# A nanobody against dephospho-CoA kinase

The starting design was a 122-residue nanobody modelled against a largely helical surface of dephospho-CoA kinase from an unclassified Candidatus Melainabacteria organism. All structures and binding effects described here were computed, and none was measured.

Target sequence: MKNILASDSPYLIGITGGFGTGKSLAGKILEGAGITVIDTDEIVKNILETKNNITLTIQNEFGAGIIINKPGEYINRKALAKIIFNDDLKRKKLESILHPEVNKVLDYFILQNKDKSIIAVLVPLLFECHLESFYNEIWCVTCKSEIQLERLLKKGFTPDEIKLRINSQLPIKEKTKKSNFVIDNSDTIDETKKQVLSRLTELVQSNHNPRLSGDK

Starting nanobody: QVQLQESGGGLVQAGGSLRLSCAASGTIFSDNVMGWYRQAPGKERELVAGIFSTGIIIYADSVKGRFTISRDNAKNTVYLQMNSLKPEDTAVYYCAVIILNGRYGRVGETYWGQGTQVTVSS

Predicted complex (target, then binder):
Amino acid sequence: MKNILASDSPYLIGITGGFGTGKSLAGKILEGAGITVIDTDEIVKNILETKNNITLTIQNEFGAGIIINKPGEYINRKALAKIIFNDDLKRKKLESILHPEVNKVLDYFILQNKDKSIIAVLVPLLFECHLESFYNEIWCVTCKSEIQLERLLKKGFTPDEIKLRINSQLPIKEKTKKSNFVIDNSDTIDETKKQVLSRLTELVQSNHNPRLSGDK
Amino acid sequence: QVQLQESGGGLVQAGGSLRLSCAASGTIFSDNVMGWYRQAPGKERELVAGIFSTGIIIYADSVKGRFTISRDNAKNTVYLQMNSLKPEDTAVYYCAVIILNGRYGRVGETYWGQGTQVTVSS
């Protein structure tokens, strides 16, 4: 593979969507196709697993009652979630503490994968945090609202929790309008896979960026 | 400029332990990650563990639960305690210091040690 165009960084795909629309499935399909995928929710989990300056800041803000300090879990994520449920001010405060650190860890992972042609990043709040310019293109994972509701109820969320979570985010129609590509995850896994792989192929074939045209 | 010196490698039986150390000399400013990478013959270099100046820790899945990374900021030294070693852990282990240059660059300066051999016999 020849890298003729002067691009020293991977092509970054930001993948967003609505609560419960299936971003993780899109990520798994891309991983199966050999694409490096970074999940920002896993970055948050890593930050909260150990005692560090960030978890100490969170403890100072939200109290010692959120510390569980057991293997693999320093911050009690359930307790923290309970505190910020229905409290928009506290939720925004937590986000202001976490988001800068998530971005630093993301930058580290991108740097560690600088030899890759494509990196996909799962970013639930991509538009809400105004992260559009960080990505070369943006995908939005959607599904029909009745399918979204059905799937979330099966996962054990109550109707009130679902409504709150959806209403706390930018409407999905606005996310689709702002995105370069929209995945409909209303049907089977195979139909979602077809959409993901078709876009990936289209992207590689139509682009002269050496990072995208590399053979594997 | 940052210079790195690894120590603690060697030959060990499967199930055994080793402790790697890496001392950094020179000036390390701003946000950084100190870490360990490894490269087995015929394979690409891979992350083993990293520890941010803030204390955030990242482990590769293959070593989580068996390896422990730590750092001593006063000595600019990073440690890797390797327990329950397997023949698959055989590799040259490299210390690294990664200086994060900010969000939009996606560019950081990475300084590497010379590497220390770890060999795990079956």

Residues are numbered sequentially along each chain, not by an antibody scheme. Binder V33, Y37, F52 and L100 gathered around target Y108. CDR2 lay across a patch including target I47, V105 and F109, while R106 in CDR3 reached target L12 and F134. Binder D31 and K64 formed salt bridges with target K104 and E49, respectively.

Each trial made replacements in the binder and was compared with the reference, the best design up to that point.

## Around the central tyrosine

Trial 1 made D31S+I98F. D31 had paired with target K104, and I98 had grazed target Y108, L111 and Q112. So edited, the binder was predicted to bind less strongly. F98 packed against all three, but the salt bridge and R106's contact with target L12 disappeared. The added packing apparently did not repay these losses.

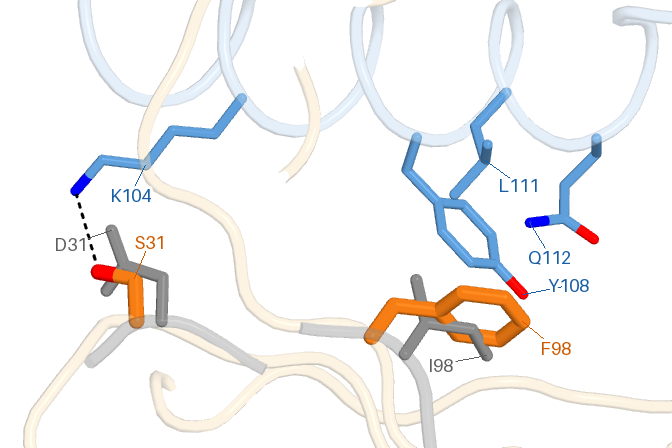
D31S+I98F beside target K104, Y108, L111 and Q112, with old side chains gray, new ones orange and target residues blue. Only one of the repeated predictions is pictured each time, with dashes for its possible hydrogen bonds; the text follows the consensus of the predictions, so the two can differ.

Trial 2 tested F52P+R106P. F52 had rested on target V105 and Y108, while R106 had packed on target L12 and hydrogen-bonded to the backbone of F134. The pair greatly impaired predicted binding, leaving no reliable pose. Proline could supply neither an aromatic face nor arginine's reach, and may have distorted either loop.

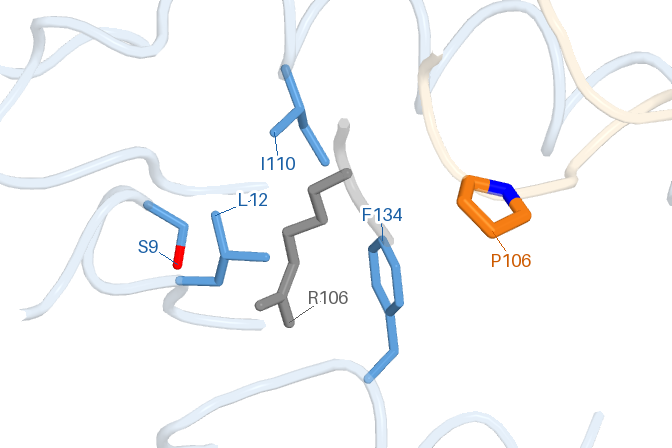
R106P overlaid on the reference pose, near target L12, I110 and F134.

## The flanking loops

Trial 3 introduced G55S+R103K. G55 had brushed target T50, K51 and N52, and R103 had brushed target D107 and F134. Modelled binding was diminished. S55 packed on target N52 and K103 stayed near target D107, but binder I56 and I58 lost contact with target V105 and N46, respectively. Serine may have unsettled a turn suited to glycine.

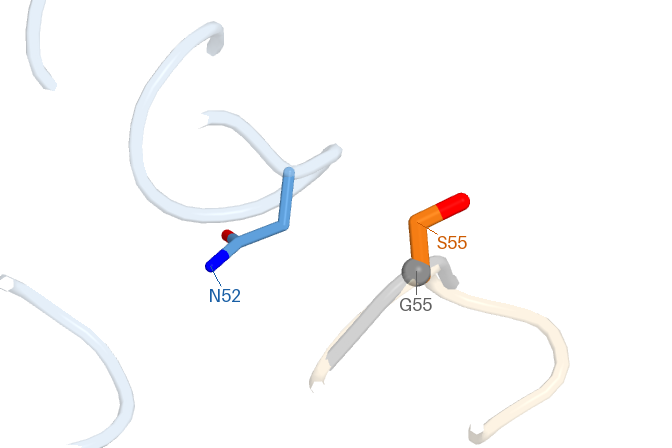
G55S beside target N52.

Trial 4 made I98K+G108H. I98 had lightly touched target Y108, L111 and Q112, and G108 had skimmed target L111. This binder was expected to bind far less strongly. K98 packed on target Y108 and L111, while H108 found no steady partner. Placing a charge against hydrophobic side chains may have been costly.

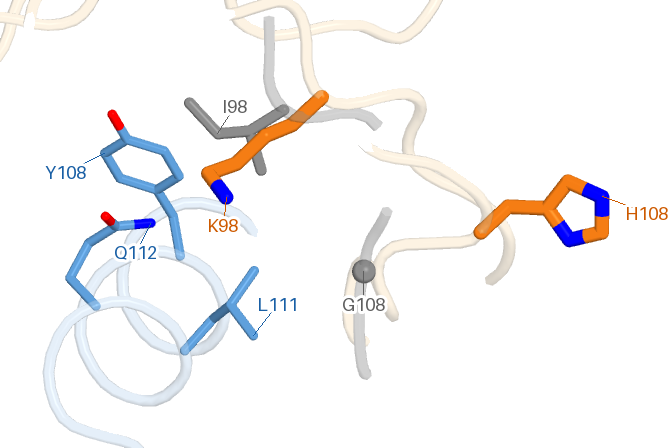
I98K+G108H near target Y108, L111 and Q112.

Trial 5 combined D31V+R106Y, replacing the partner of target K104 and the arginine spanning target L12 and F134. The change severely impaired predicted binding. No dependable pose emerged, so the loss of either charged anchor could only be suspected as a cause.

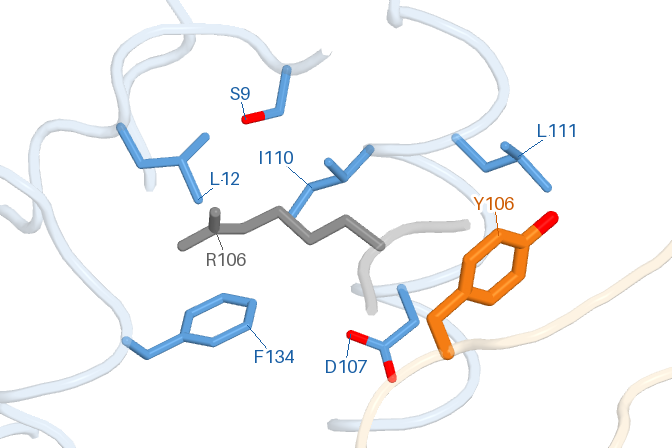
R106Y overlaid on the reference pose, near target L12, D107 and F134.

Trial 6 tested V33H+R106G. V33 had packed on target Y108, and R106 had contacted target L12 and F134. Computed binding was diminished. H33 still met target Y108, but G106 only grazed target D107, I110 and L111. Losing arginine's packing and hydrogen bond was a plausible cause.

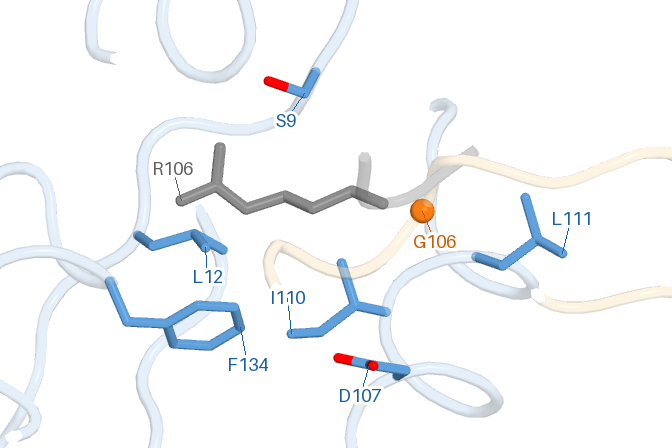
R106G near target L12, D107, I110, L111 and F134.

## The helical face and its rim

Trial 7 made V33I+T54I. V33 had leaned on target Y108, and T54 had shared a backbone hydrogen bond with target N53. With these replacements, the binder was predicted to bind far less strongly, and its placement became uncertain. Either isoleucine might have crowded its site, but no contacts could establish this.

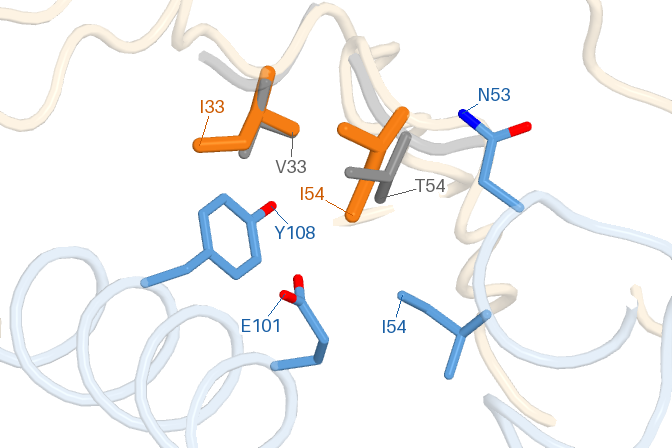
V33I+T54I with target N53, I54, E101 and Y108.

Trial 8 introduced L100K+R103P. L100 had packed on target Y108, while R103 had barely reached target D107 and F134. The pair sharply impaired modelled binding. K100 traded that packing for a salt bridge with target D107, and P103 made no lasting contact. An exposed ion pair may have been a poor substitute for hydrophobic packing, and proline may also have strained CDR3.

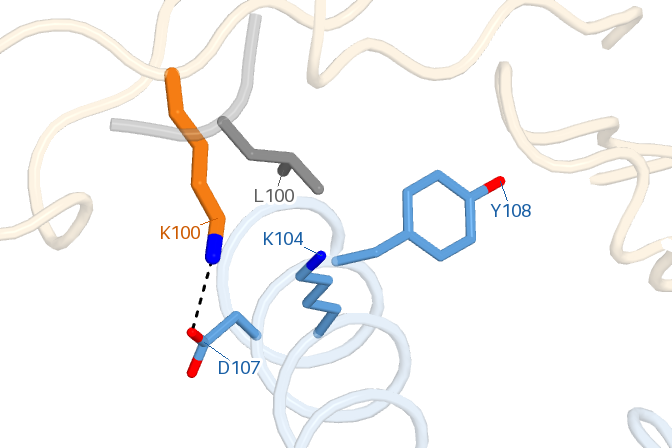
L100K near target K104, D107 and Y108.

Trial 9 tested I56V+G108E. I56 had packed on target I47, I54 and V105, and G108 had skimmed target L111. Predicted binding was roughly preserved, and the reference stayed. V56 contacted target I47, N52 and E101, and E108 packed on target L111. Binder T54 and R103 gained hydrogen bonds to target E101 and D107, respectively, while R106 left target L12. Gains and losses seemingly balanced.

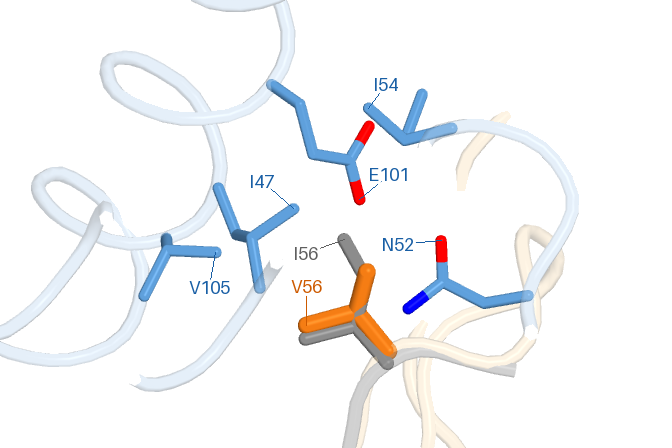
I56V among target I47, N52, I54, E101 and V105.

Trial 10 made T54F+R106M, altering the residue bonded to target N53 and the arginine contacting target L12 and F134. This binder was expected to bind much less strongly. F54 kept the backbone bond and packed on target I54 and V105, but M106 had no steady contact. The pose shifted, breaking binder K64's salt bridge and bringing binder D31 near the like-charged target E101. The ring's bulk or the missing arginine may have caused the shift.

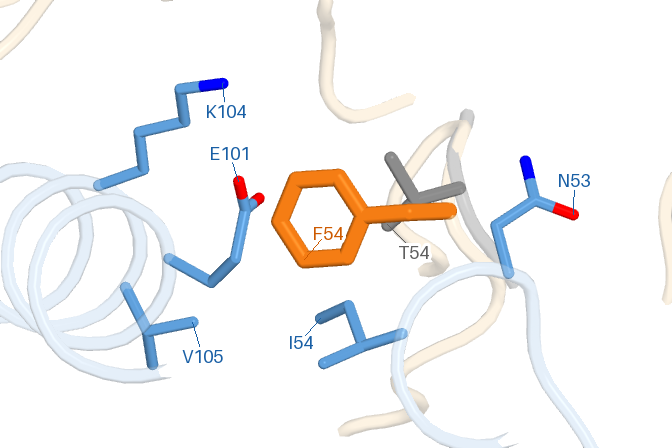
T54F near target N53, I54, E101 and V105.

## The ends of the interface

Trial 11 combined T54S+Y104F. T54 had bonded to the backbone of target N53, whereas Y104 had no steady contact. The pair improved predicted binding and became the reference. S54 kept the backbone bond. F104 settled against target L106, I110, F134 and Y135, and its backbone hydrogen-bonded to target D107. Without tyrosine's hydroxyl, the ring probably entered this hydrophobic patch more easily, although serine's contribution was not isolated.

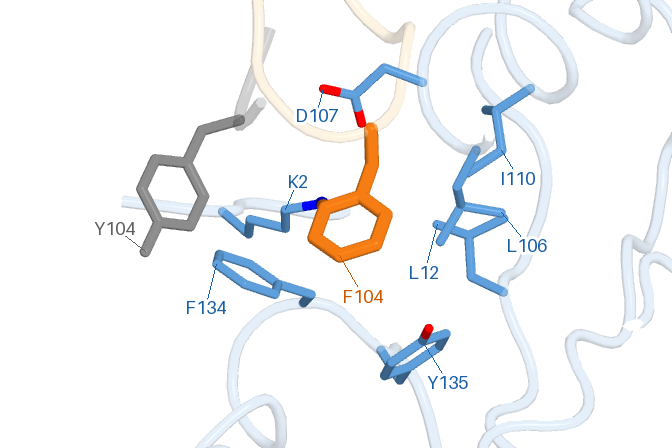
Y104F near target L106, D107, I110, F134 and Y135, with the earlier binder overlaid on the variant's pose.

Trial 12 tested F52Y+L100I. Both original residues had packed on target Y108, and F52 also on target V105. Computed binding was greatly diminished, with no credible pose. Even an added hydroxyl or a relocated branch may have been too much for the packing around the target's tyrosine.

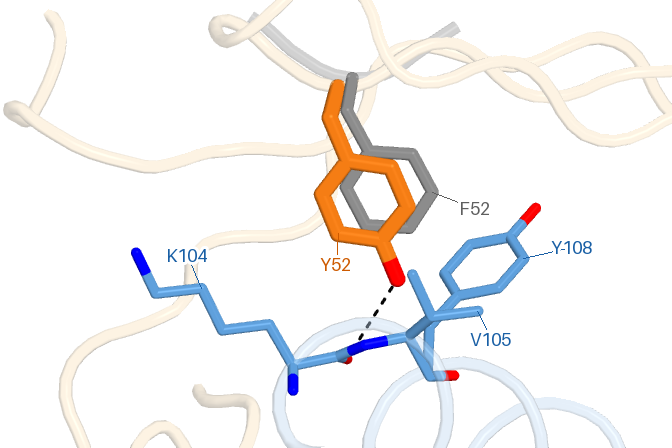
F52Y beside target K104, V105 and Y108.

Trial 13 made I56V+G108S. I56 had contacted target I47, I54 and V105, and G108 had grazed target L111. The binder was now predicted to bind more strongly, and both replacements were carried forward. V56 met target I47, N52 and E101, while S108 still only grazed target L111. Binder S54 gained a hydrogen bond to target E101, and binder F52 and F104 added packing on target K104 and L12, respectively. Valine may have let CDR2 settle closer, but its neutral showing in trial 9 suggested that the benefit depended on the accompanying residues.

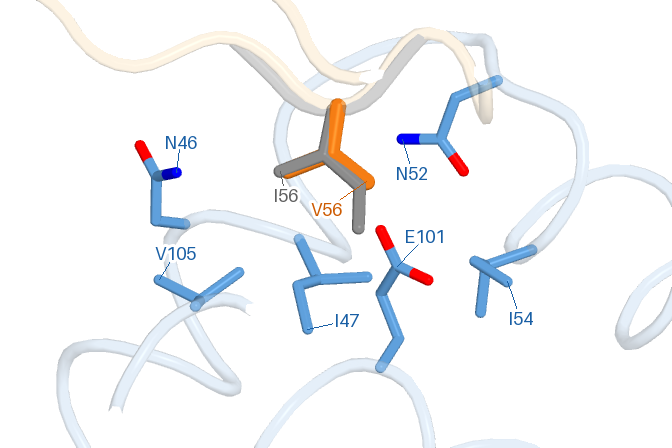
I56V among target N46, I47, N52, I54, E101 and V105.

## The CDR2 turn and strands

Trial 14 introduced S54P+G55V. S54 had hydrogen-bonded to target N53 and E101, and G55 had brushed target N52. The pair severely impaired predicted binding, and no pose could be trusted. Proline lacks both a hydroxyl and a backbone NH, while valine resists conformations open to glycine, so either could have disrupted the turn.

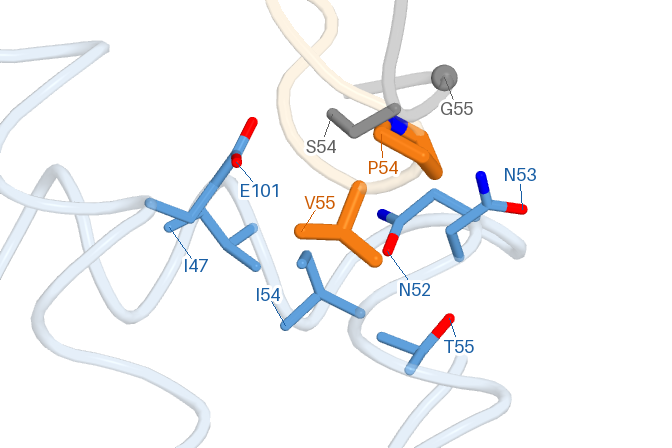
S54P+G55V overlaid on the reference pose, near target N52, N53 and E101.

Trial 15 tested S54N+L100S. S54 had bonded to target N53 and E101, and L100 had packed on target Y108. Modelled binding was greatly diminished. N54 kept both bonds, whereas S100 had no stable contact, making the lost leucine the likelier cause. Binder I57 also lost its backbone bond to target N46, and binder F104 left target L12.

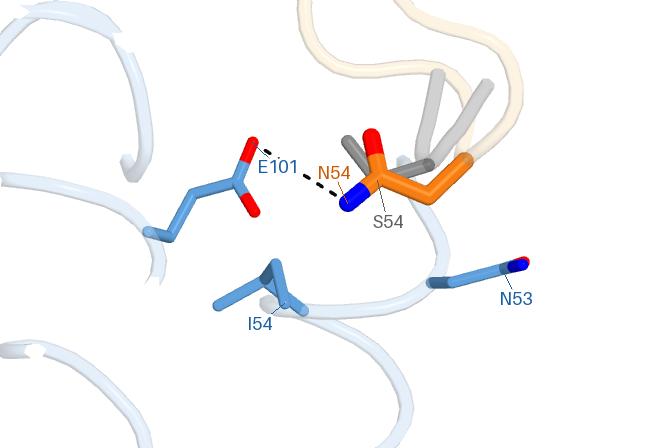
S54N beside target N53, I54 and E101.

Trial 16 made G50M+I58L. G50 had barely met target Y108, and I58 had packed on target F109. This binder was expected to bind less strongly. M50 packed on target Y108, and L58 on target N46, V105, Y108 and F109. However, binder Y37 and L47 lost packing on target Q112 and Y108, respectively, and binder I57 lost its backbone bond. The added bulk probably displaced existing contacts.

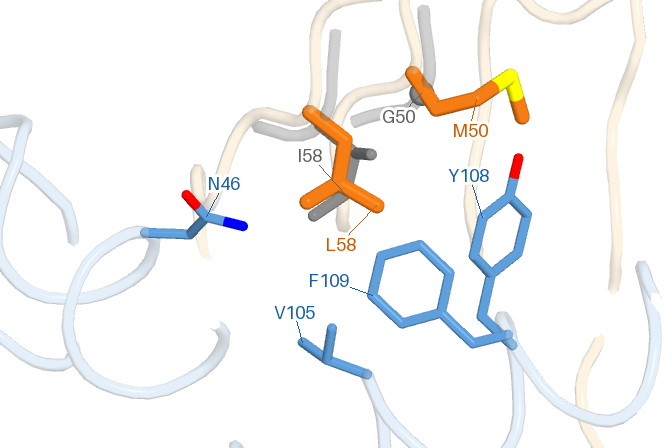
G50M+I58L near target N46, V105, Y108 and F109.

Trial 17 combined F52E+I57P. F52 had packed on target K104, V105 and Y108, and I57's backbone had bonded to target N46. The pair impaired predicted binding. E52 lay against target E101, where like charges probably repelled, and P57 packed on target T50 instead of keeping the hydrogen bond.

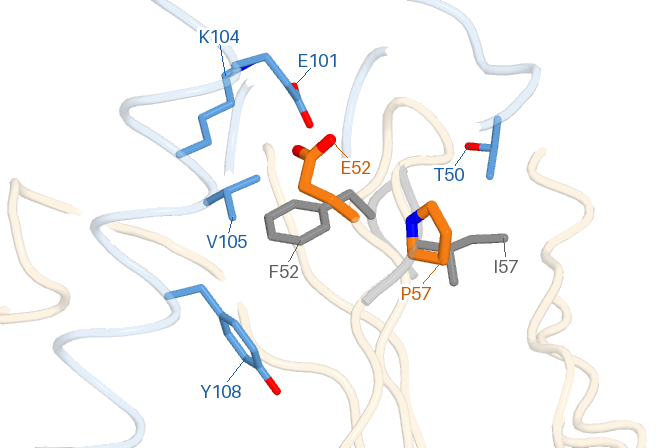
F52E+I57P near target T50, E101, K104, V105 and Y108.

## What the target asks of a binder

The best design came from trial 13 and carried T54S+I56V+Y104F+G108S. Its interface was modelled with confidence, and its predicted binding was far better than that of the start.

Final nanobody: QVQLQESGGGLVQAGGSLRLSCAASGTIFSDNVMGWYRQAPGKERELVAGIFSSGVIIYADSVKGRFTISRDNAKNTVYLQMNSLKPEDTAVYYCAVIILNGRFGRVSETYWGQGTQVTVSS

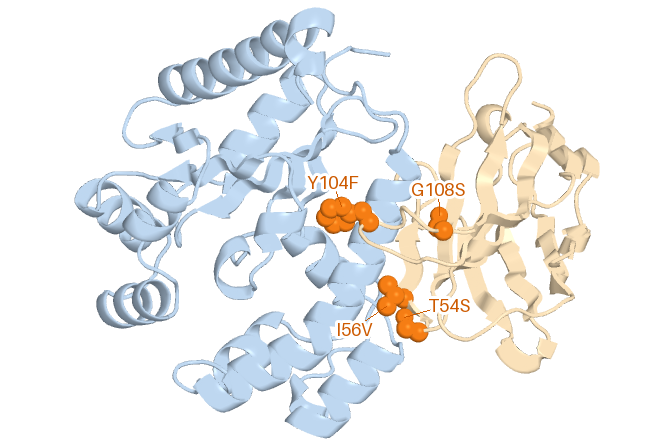
The final complex, with the target pale blue, the binder pale orange and side chains that differ from the start as orange spheres.

Because replacements came in pairs, individual preferences remained inferences. The predictions favored a hydrophobic surround for target Y108, built from binder V33, L47, F52, I98 and L100, with Y37 hydrogen-bonding to target Y108 and Q112. They also favored phenylalanine at binder position 104, against target L12, L106, I110, F134 and Y135.

In CDR2, they favored a small hydroxyl at 54 facing target E101, glycine at 55, compact hydrophobic residues at 56 and 58, and intact backbone bonds to target N53 and N46. Binder D31 and K64 supplied complementary charges, and a small residue suited binder position 108. Every variant that replaced R106 fared worse, although that residue was not a main contact in the final model.

The predictions argued against prolines in the binding loops, an acidic side chain beside target E101, polar substitutes for the packing on target Y108, and extra bulk that gained contacts by displacing established ones.